# Designing a minibinder against a Streptomyces MmpS family protein

Our target was an MmpS family membrane protein from Streptomyces.

Target sequence: MSLQTRRRSRGTLYLALGGLAVACLGFGGGLWAKDHTVWFKRLRGGNAWFLTYQGGAVGGQGQATAVRYRFNPDSFQPVHHIARLGRTPLPWSAHALVNTGEVARVEVAPDAHTVATCRILLDDVRVVAEGRSPAPGRPAVCQVTTSSTPEKWPR

Starting binder: SEEEDDRLVDRFYDFVAELQERLARQGGPPTSARDRLHDRLIMIAYRLGRESPEAFRRFVRAFFAALQ

A model of the two together, with the target as the first chain:
């Protein structure tokens, strides 16, 4: 049992054991975090909100020349899509999922003599945004930034 | 099993993505009785998932059992 073993072999052994321990903790921690993250996603039912976009006309009925709305087709990807509609009778509605932390937005562009309106509803019951054209022929725009606390979404 | 549940949940999210893309192309409310039902079931699933992860998993199992 010699100092040579302690001097070089022990130092190399400690570095090897320390490196292995760090690798095991990093690998095990990464596997746990990956599994735990997947578990939370599956348990929470995705990270998105069920919304209803509505478009209307003052006076009851009218025409939009364009309607655009934002949605997330995948609750786990930070990719949004914009649905782009041409001429659309008012009143109009569509459902969409918008991920937490994303912007929900609808724009209703009416014909020249129409004042358009819009709304965004959560779960078909709670109005979380509403708006109206500033003048006939101008778009109505409704927008909200979602978060995990829907009672605090800006109106 | 947990693996089966994970697979069903992944399939459910794929189904949701496909339906959302189809409905966006239509640009309006669902036009078939089946799509109207599926749209409502998706709303219920997301509401359940916000409140009870276990209820969400049971709902997804039932959803696929009813499908086939």

Every structure and binding effect here came from computation, not from measurement.

## 1. P29->Q

The P29->Q change seemed to help predicted binding, so it was kept. In the loop after the binder's first helix, proline had only grazed the target's S93, whereas glutamine hydrogen-bonded to its backbone. The binder's Q20 also gained a bond to the backbone of target N72. The benefit may have come as much from removing a rigid proline as from the new bonds.

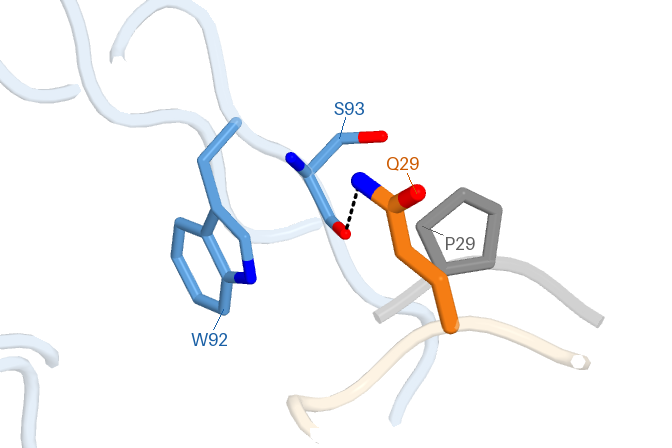
P29->Q near target W92 and S93, with the old side chain gray, the new one orange and target residues blue. Only one of the repeated predictions is pictured each time, with dashes for its possible hydrogen bonds; the text follows the consensus of the predictions, so the two can differ.

## 2. A17->V

For binding to the target, A17->V was predicted to be detrimental. On the first helix, alanine rested against the target's P73, and valine reached D74 as well. But the binder's Q20 lost its bond to target N72, and its E21 lost target F71 and H81. The extra bulk probably nudged these neighbours out of place.

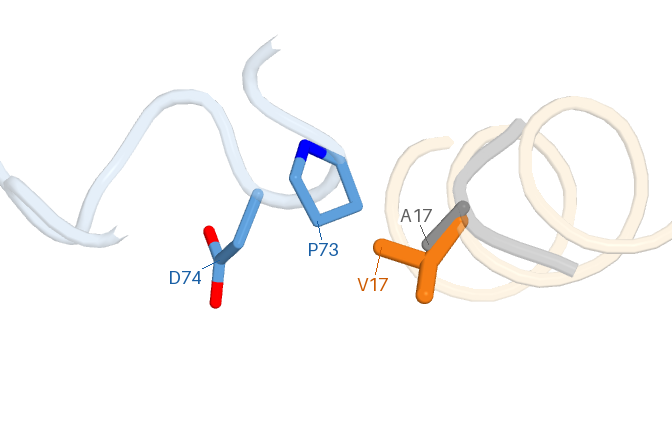
A17->V beside target P73 and D74.

## 3. R50->E

In the prediction, R50->E was harmful to binding. This second-helix position lay against the target's W49 either way. Arginine, however, formed a salt bridge with target D123, while glutamate put a negative charge beside it, presumably turning attraction into repulsion.

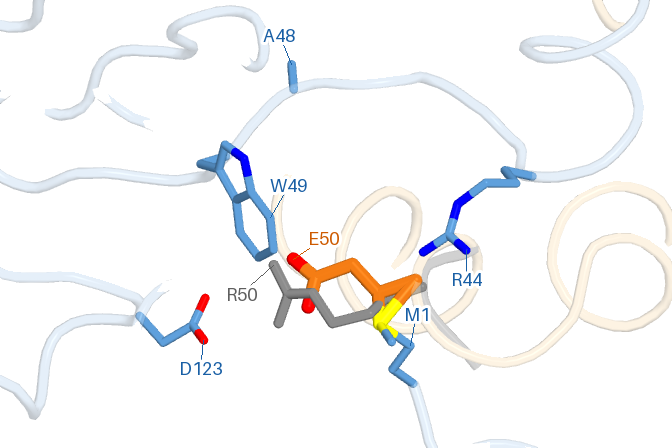
R50->E with target R44, A48, W49 and D123.

## 4. Y46->V

With Y46->V swapped in, the binder was predicted to bind much like the best design so far, so tyrosine stayed. On the second helix, it packed against the target's A48 and L97 and hydrogen-bonded to S75. Valine gave up that bond, kept the packing and added target W49, which suggests the hydrophobic contact was what mattered.

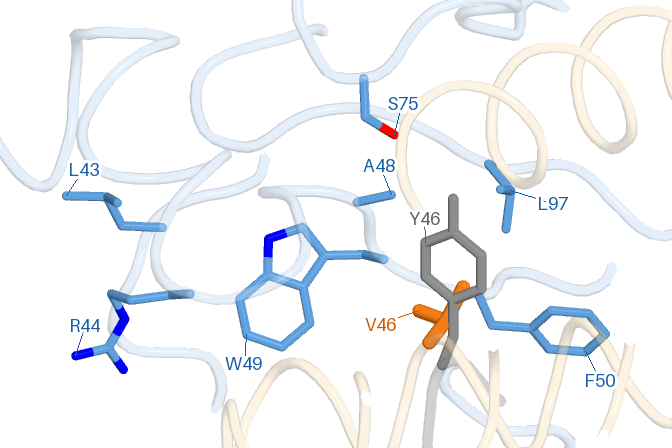
Y46->V among target A48, W49, F50, S75 and L97.

## 5. Y46->S

The Y46->S change seemed to hurt predicted binding badly. Serine only brushed the target's A48, W49 and F50, losing both L97 and the bond to S75. Since valine had managed without that bond, the likely problem was a side chain too small and polar to cover this greasy patch.

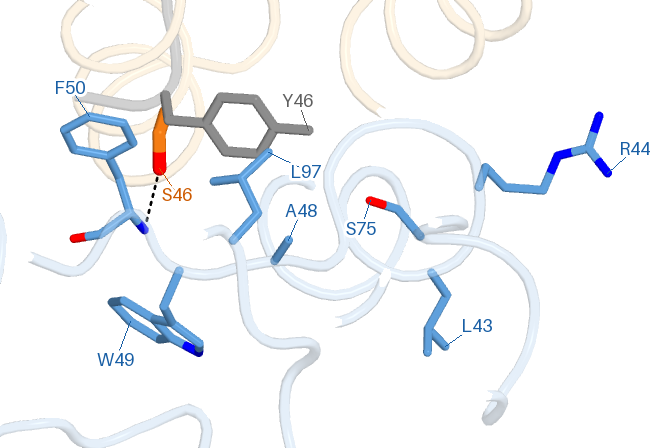
Y46->S among target A48, W49, F50, S75 and L97.

## 6. L23->M

For binding to the target, L23->M was computed to be beneficial, and it joined glutamine 29 in the best design so far. Late in the first helix, leucine made only glancing contact with the target's Y69. Methionine did the same and also grazed H95. Its flexible chain may have fitted better, but such faint contacts don't really explain the gain.

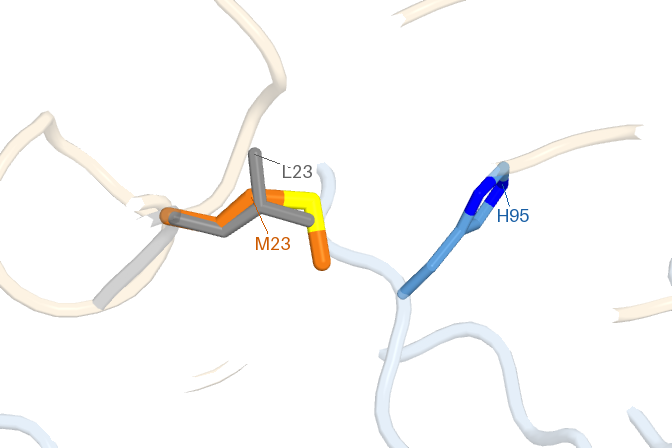
L23->M next to target H95.

## 7. Q29->R

Q29->R was harmful to modelled binding. Glutamine had been packing against the target's S93 and bonding to both its backbone and side chain. Arginine kept only the backbone bond there, and reached on to the backbone of target P91 and the ring of W92. Perhaps a long, charged residue suited this loop poorly, though the contacts leave the cause unclear.

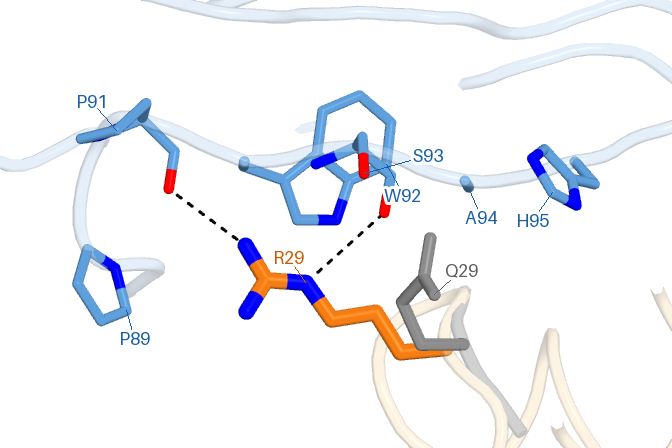
Q29->R near target P91, W92, S93, A94 and H95.

## 8. Y46->M

Swapping in Y46->M left predicted binding about level with the best design so far, and tyrosine again stayed. Methionine let go of the target's A48 and S75 but held L97, which the binder's V16 now touched too. Here was the common thread: tyrosine, valine and methionine all packed against L97, and serine did not.

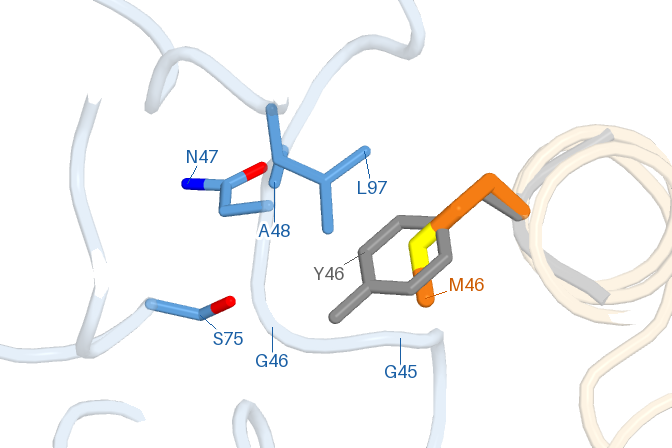
Y46->M with target A48, S75 and L97.

## 9. R47->N

The R47->N change seemed to hurt binding in the model. From the second helix, arginine lay against the target's D123 and formed a salt bridge with it. Shorter, uncharged asparagine scarcely reached it. As at binder position 50, this aspartate appeared to favor a positive partner.

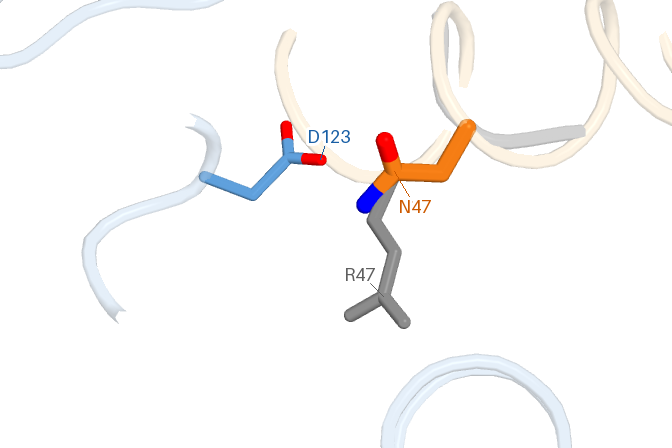
R47->N opposite target D123.

## 10. D39->T

For binding to the target, D39->T was predicted to be beneficial, and it was carried forward. On the second helix, aspartate had touched and hydrogen-bonded to the target's H95. Threonine dropped the bond but packed against both H95 and F50, while the binder's A24 lost touch with target A83. A neutral residue with a methyl group probably suited these rings better than a charge did.

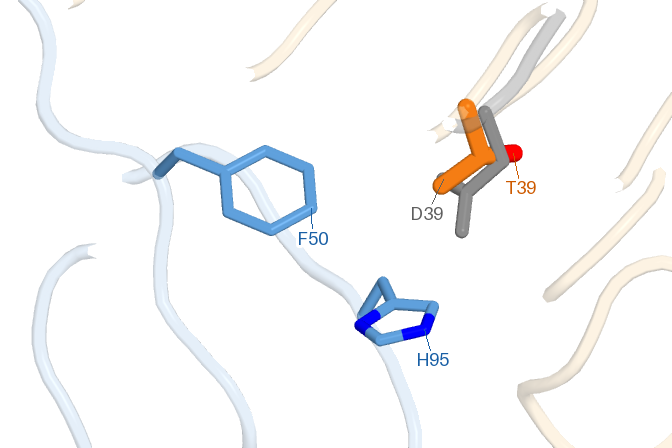
D39->T against target F50 and H95.

## 11. G27->M

By the prediction, G27->M was very harmful to binding. The backbone of this loop glycine had hydrogen-bonded to the target's W92. Methionine lost that bond and merely skimmed target L85, G86 and R87. The binder's G28 and Q29 also lost bonds to target H95 and S93, respectively. Glycine can adopt backbone angles that other residues resist, and the loop may have depended on that.

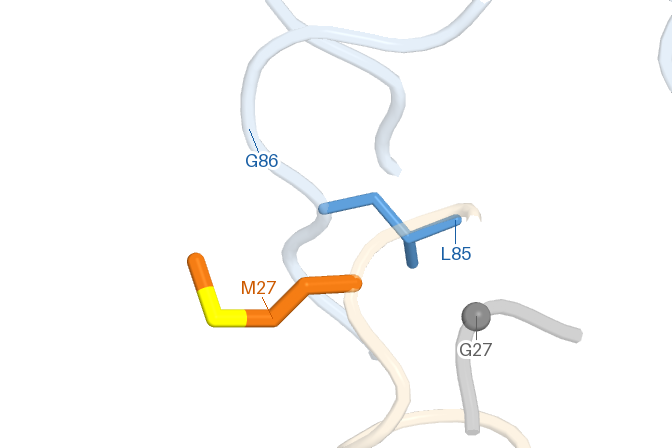
G27->M near target L85 and G86.

## 12. R57->H

With R57->H in place, the binder was expected to bind about as well as the best design so far, and the mutation was not kept. On the third helix, arginine had grazed the target's L43, while histidine leaned on R42. This position seemed peripheral.

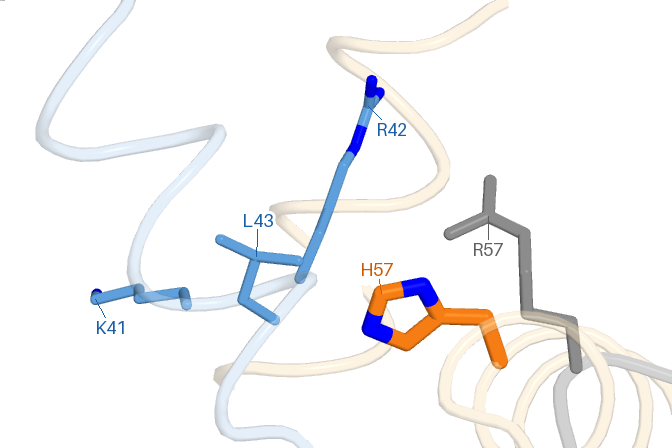
R57->H near target K41, R42 and L43.

## 13. Q29->A

The Q29->A change seemed to do essentially nothing to predicted binding, so glutamine remained. By now it hydrogen-bonded to the target's S93 and H95, whereas alanine only brushed S93 and A94. Those bonds therefore looked dispensable, and the earlier gain here may have come mainly from removing proline.

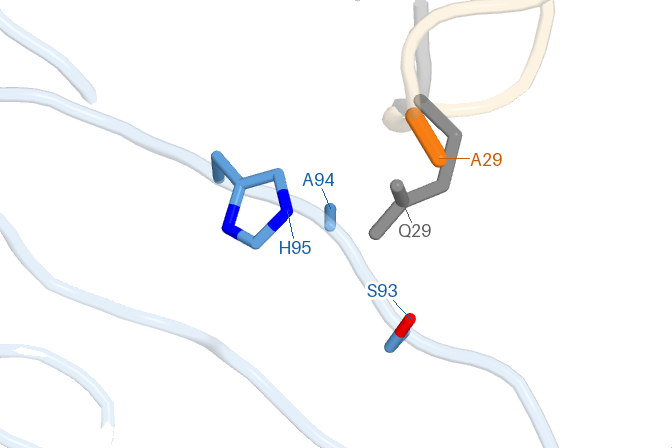
Q29->A beside target S93, A94 and H95.

## 14. V16->F

For binding to the target, V16->F was predicted to be strongly detrimental. On the first helix, valine just reached the target's L97, and phenylalanine packed against it. That added contact doesn't account for the loss, although a large ring may have crowded a spot that the binder's Q20 and Y46 already shared.

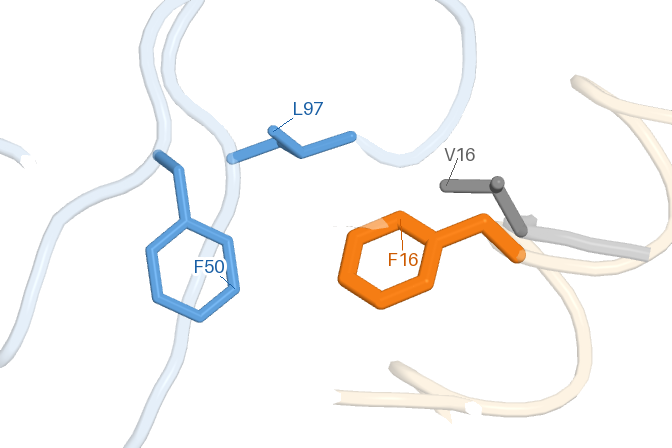
V16->F with target F50 and L97.

## 15. G49->N

G49->N was inconsequential for computed binding and was left behind. This second-helix glycine lay at the fringe of the target's R44. Asparagine bonded to the backbone of target G46, but the binder's F56 lost contact with target G45, and the two effects may have cancelled.

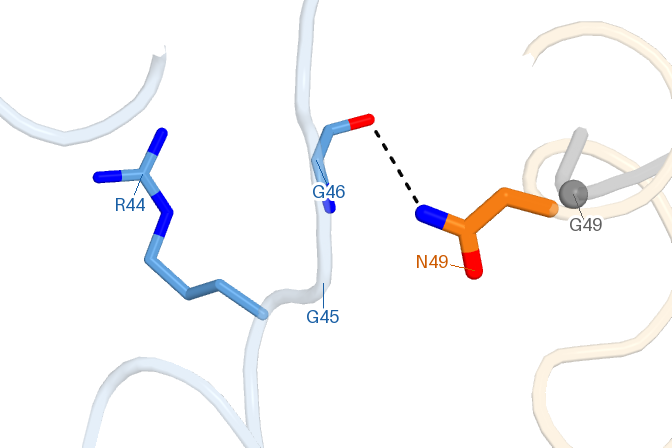
G49->N alongside target R44, G45 and G46.

## 16. Y13->F

Swapping in Y13->F gave predicted binding much like that of the best design so far, which stayed as it was. From the first helix, tyrosine bonded to the target's backbone at K41, R42, G45 and G46, and packed against R42, G45 and F76. Phenylalanine, lacking the hydroxyl, rested only on target S75 and F76. Apparently those bonds added little.

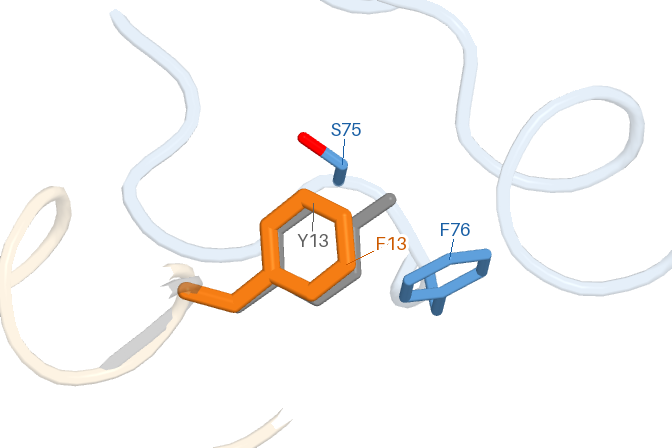
Y13->F near target S75 and F76.

## 17. Y13->R

The Y13->R change seemed to help predicted binding, and it was kept. Arginine also gave up tyrosine's backbone bonds and retained the target's F76, but it added a salt bridge to target D74, despite lying near the positive R42. The binder shifted too: its V9, I42 and Y46 gained packing against target F76, L97 and S75, respectively, while its F56 left target G45. The salt bridge and the new seating may both have contributed.

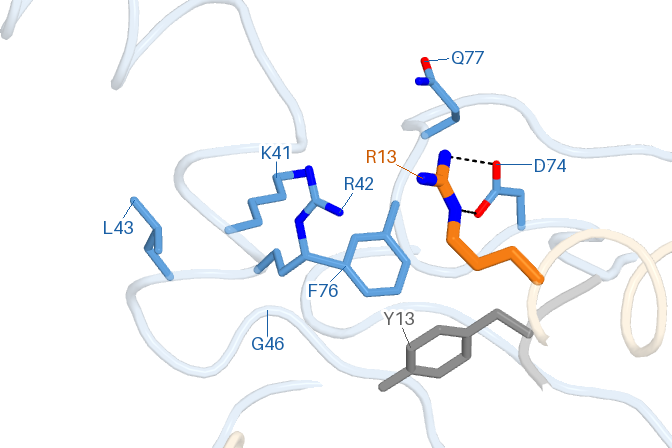
Y13->R with target R42, D74 and F76.

## What this target wants

The best design overall combined P29->Q, L23->M, D39->T and Y13->R. It was predicted to bind far better than the starting binder, with a confidently modelled interface.

Final binder: SEEEDDRLVDRFRDFVAELQERMARQGGQPTSARDRLHTRLIMIAYRLGRESPEAFRRFVRAFFAALQ

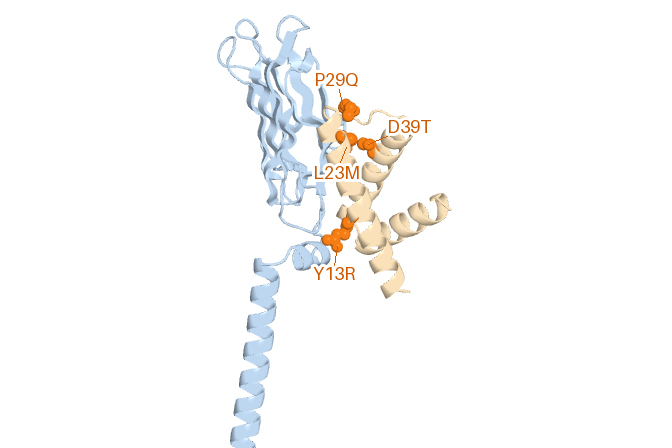
The final complex, with the target pale blue, the binder pale orange and side chains changed from the start as orange spheres.

The predictions favored hydrophobic cover for the target's L97 and F50. That meant tyrosine, valine or methionine at binder position 46 and threonine over aspartate at 39, with the binder's I42 and M43, both untested, packing alongside. They also favored positive charge facing the target's aspartates, with binder arginines 47 and 50 at D123 and arginine 13 at D74.

Along the first helix, the binder's Q20 and E21, also untested, met the target's F71 and its surroundings. Nearby, the predictions preferred alanine at binder position 17, valine at 16 and methionine at 23. In the loop facing target W92 to H95, they favored glycine at 27 and either glutamine or alanine at 29.

They argued against extra bulk at binder positions 16, 17 and 27, proline or arginine at 29, serine at 46, and losing or reversing a positive charge beside target D123. Side-chain hydrogen bonds were often expendable, and added contacts alone were a poor guide to predicted binding.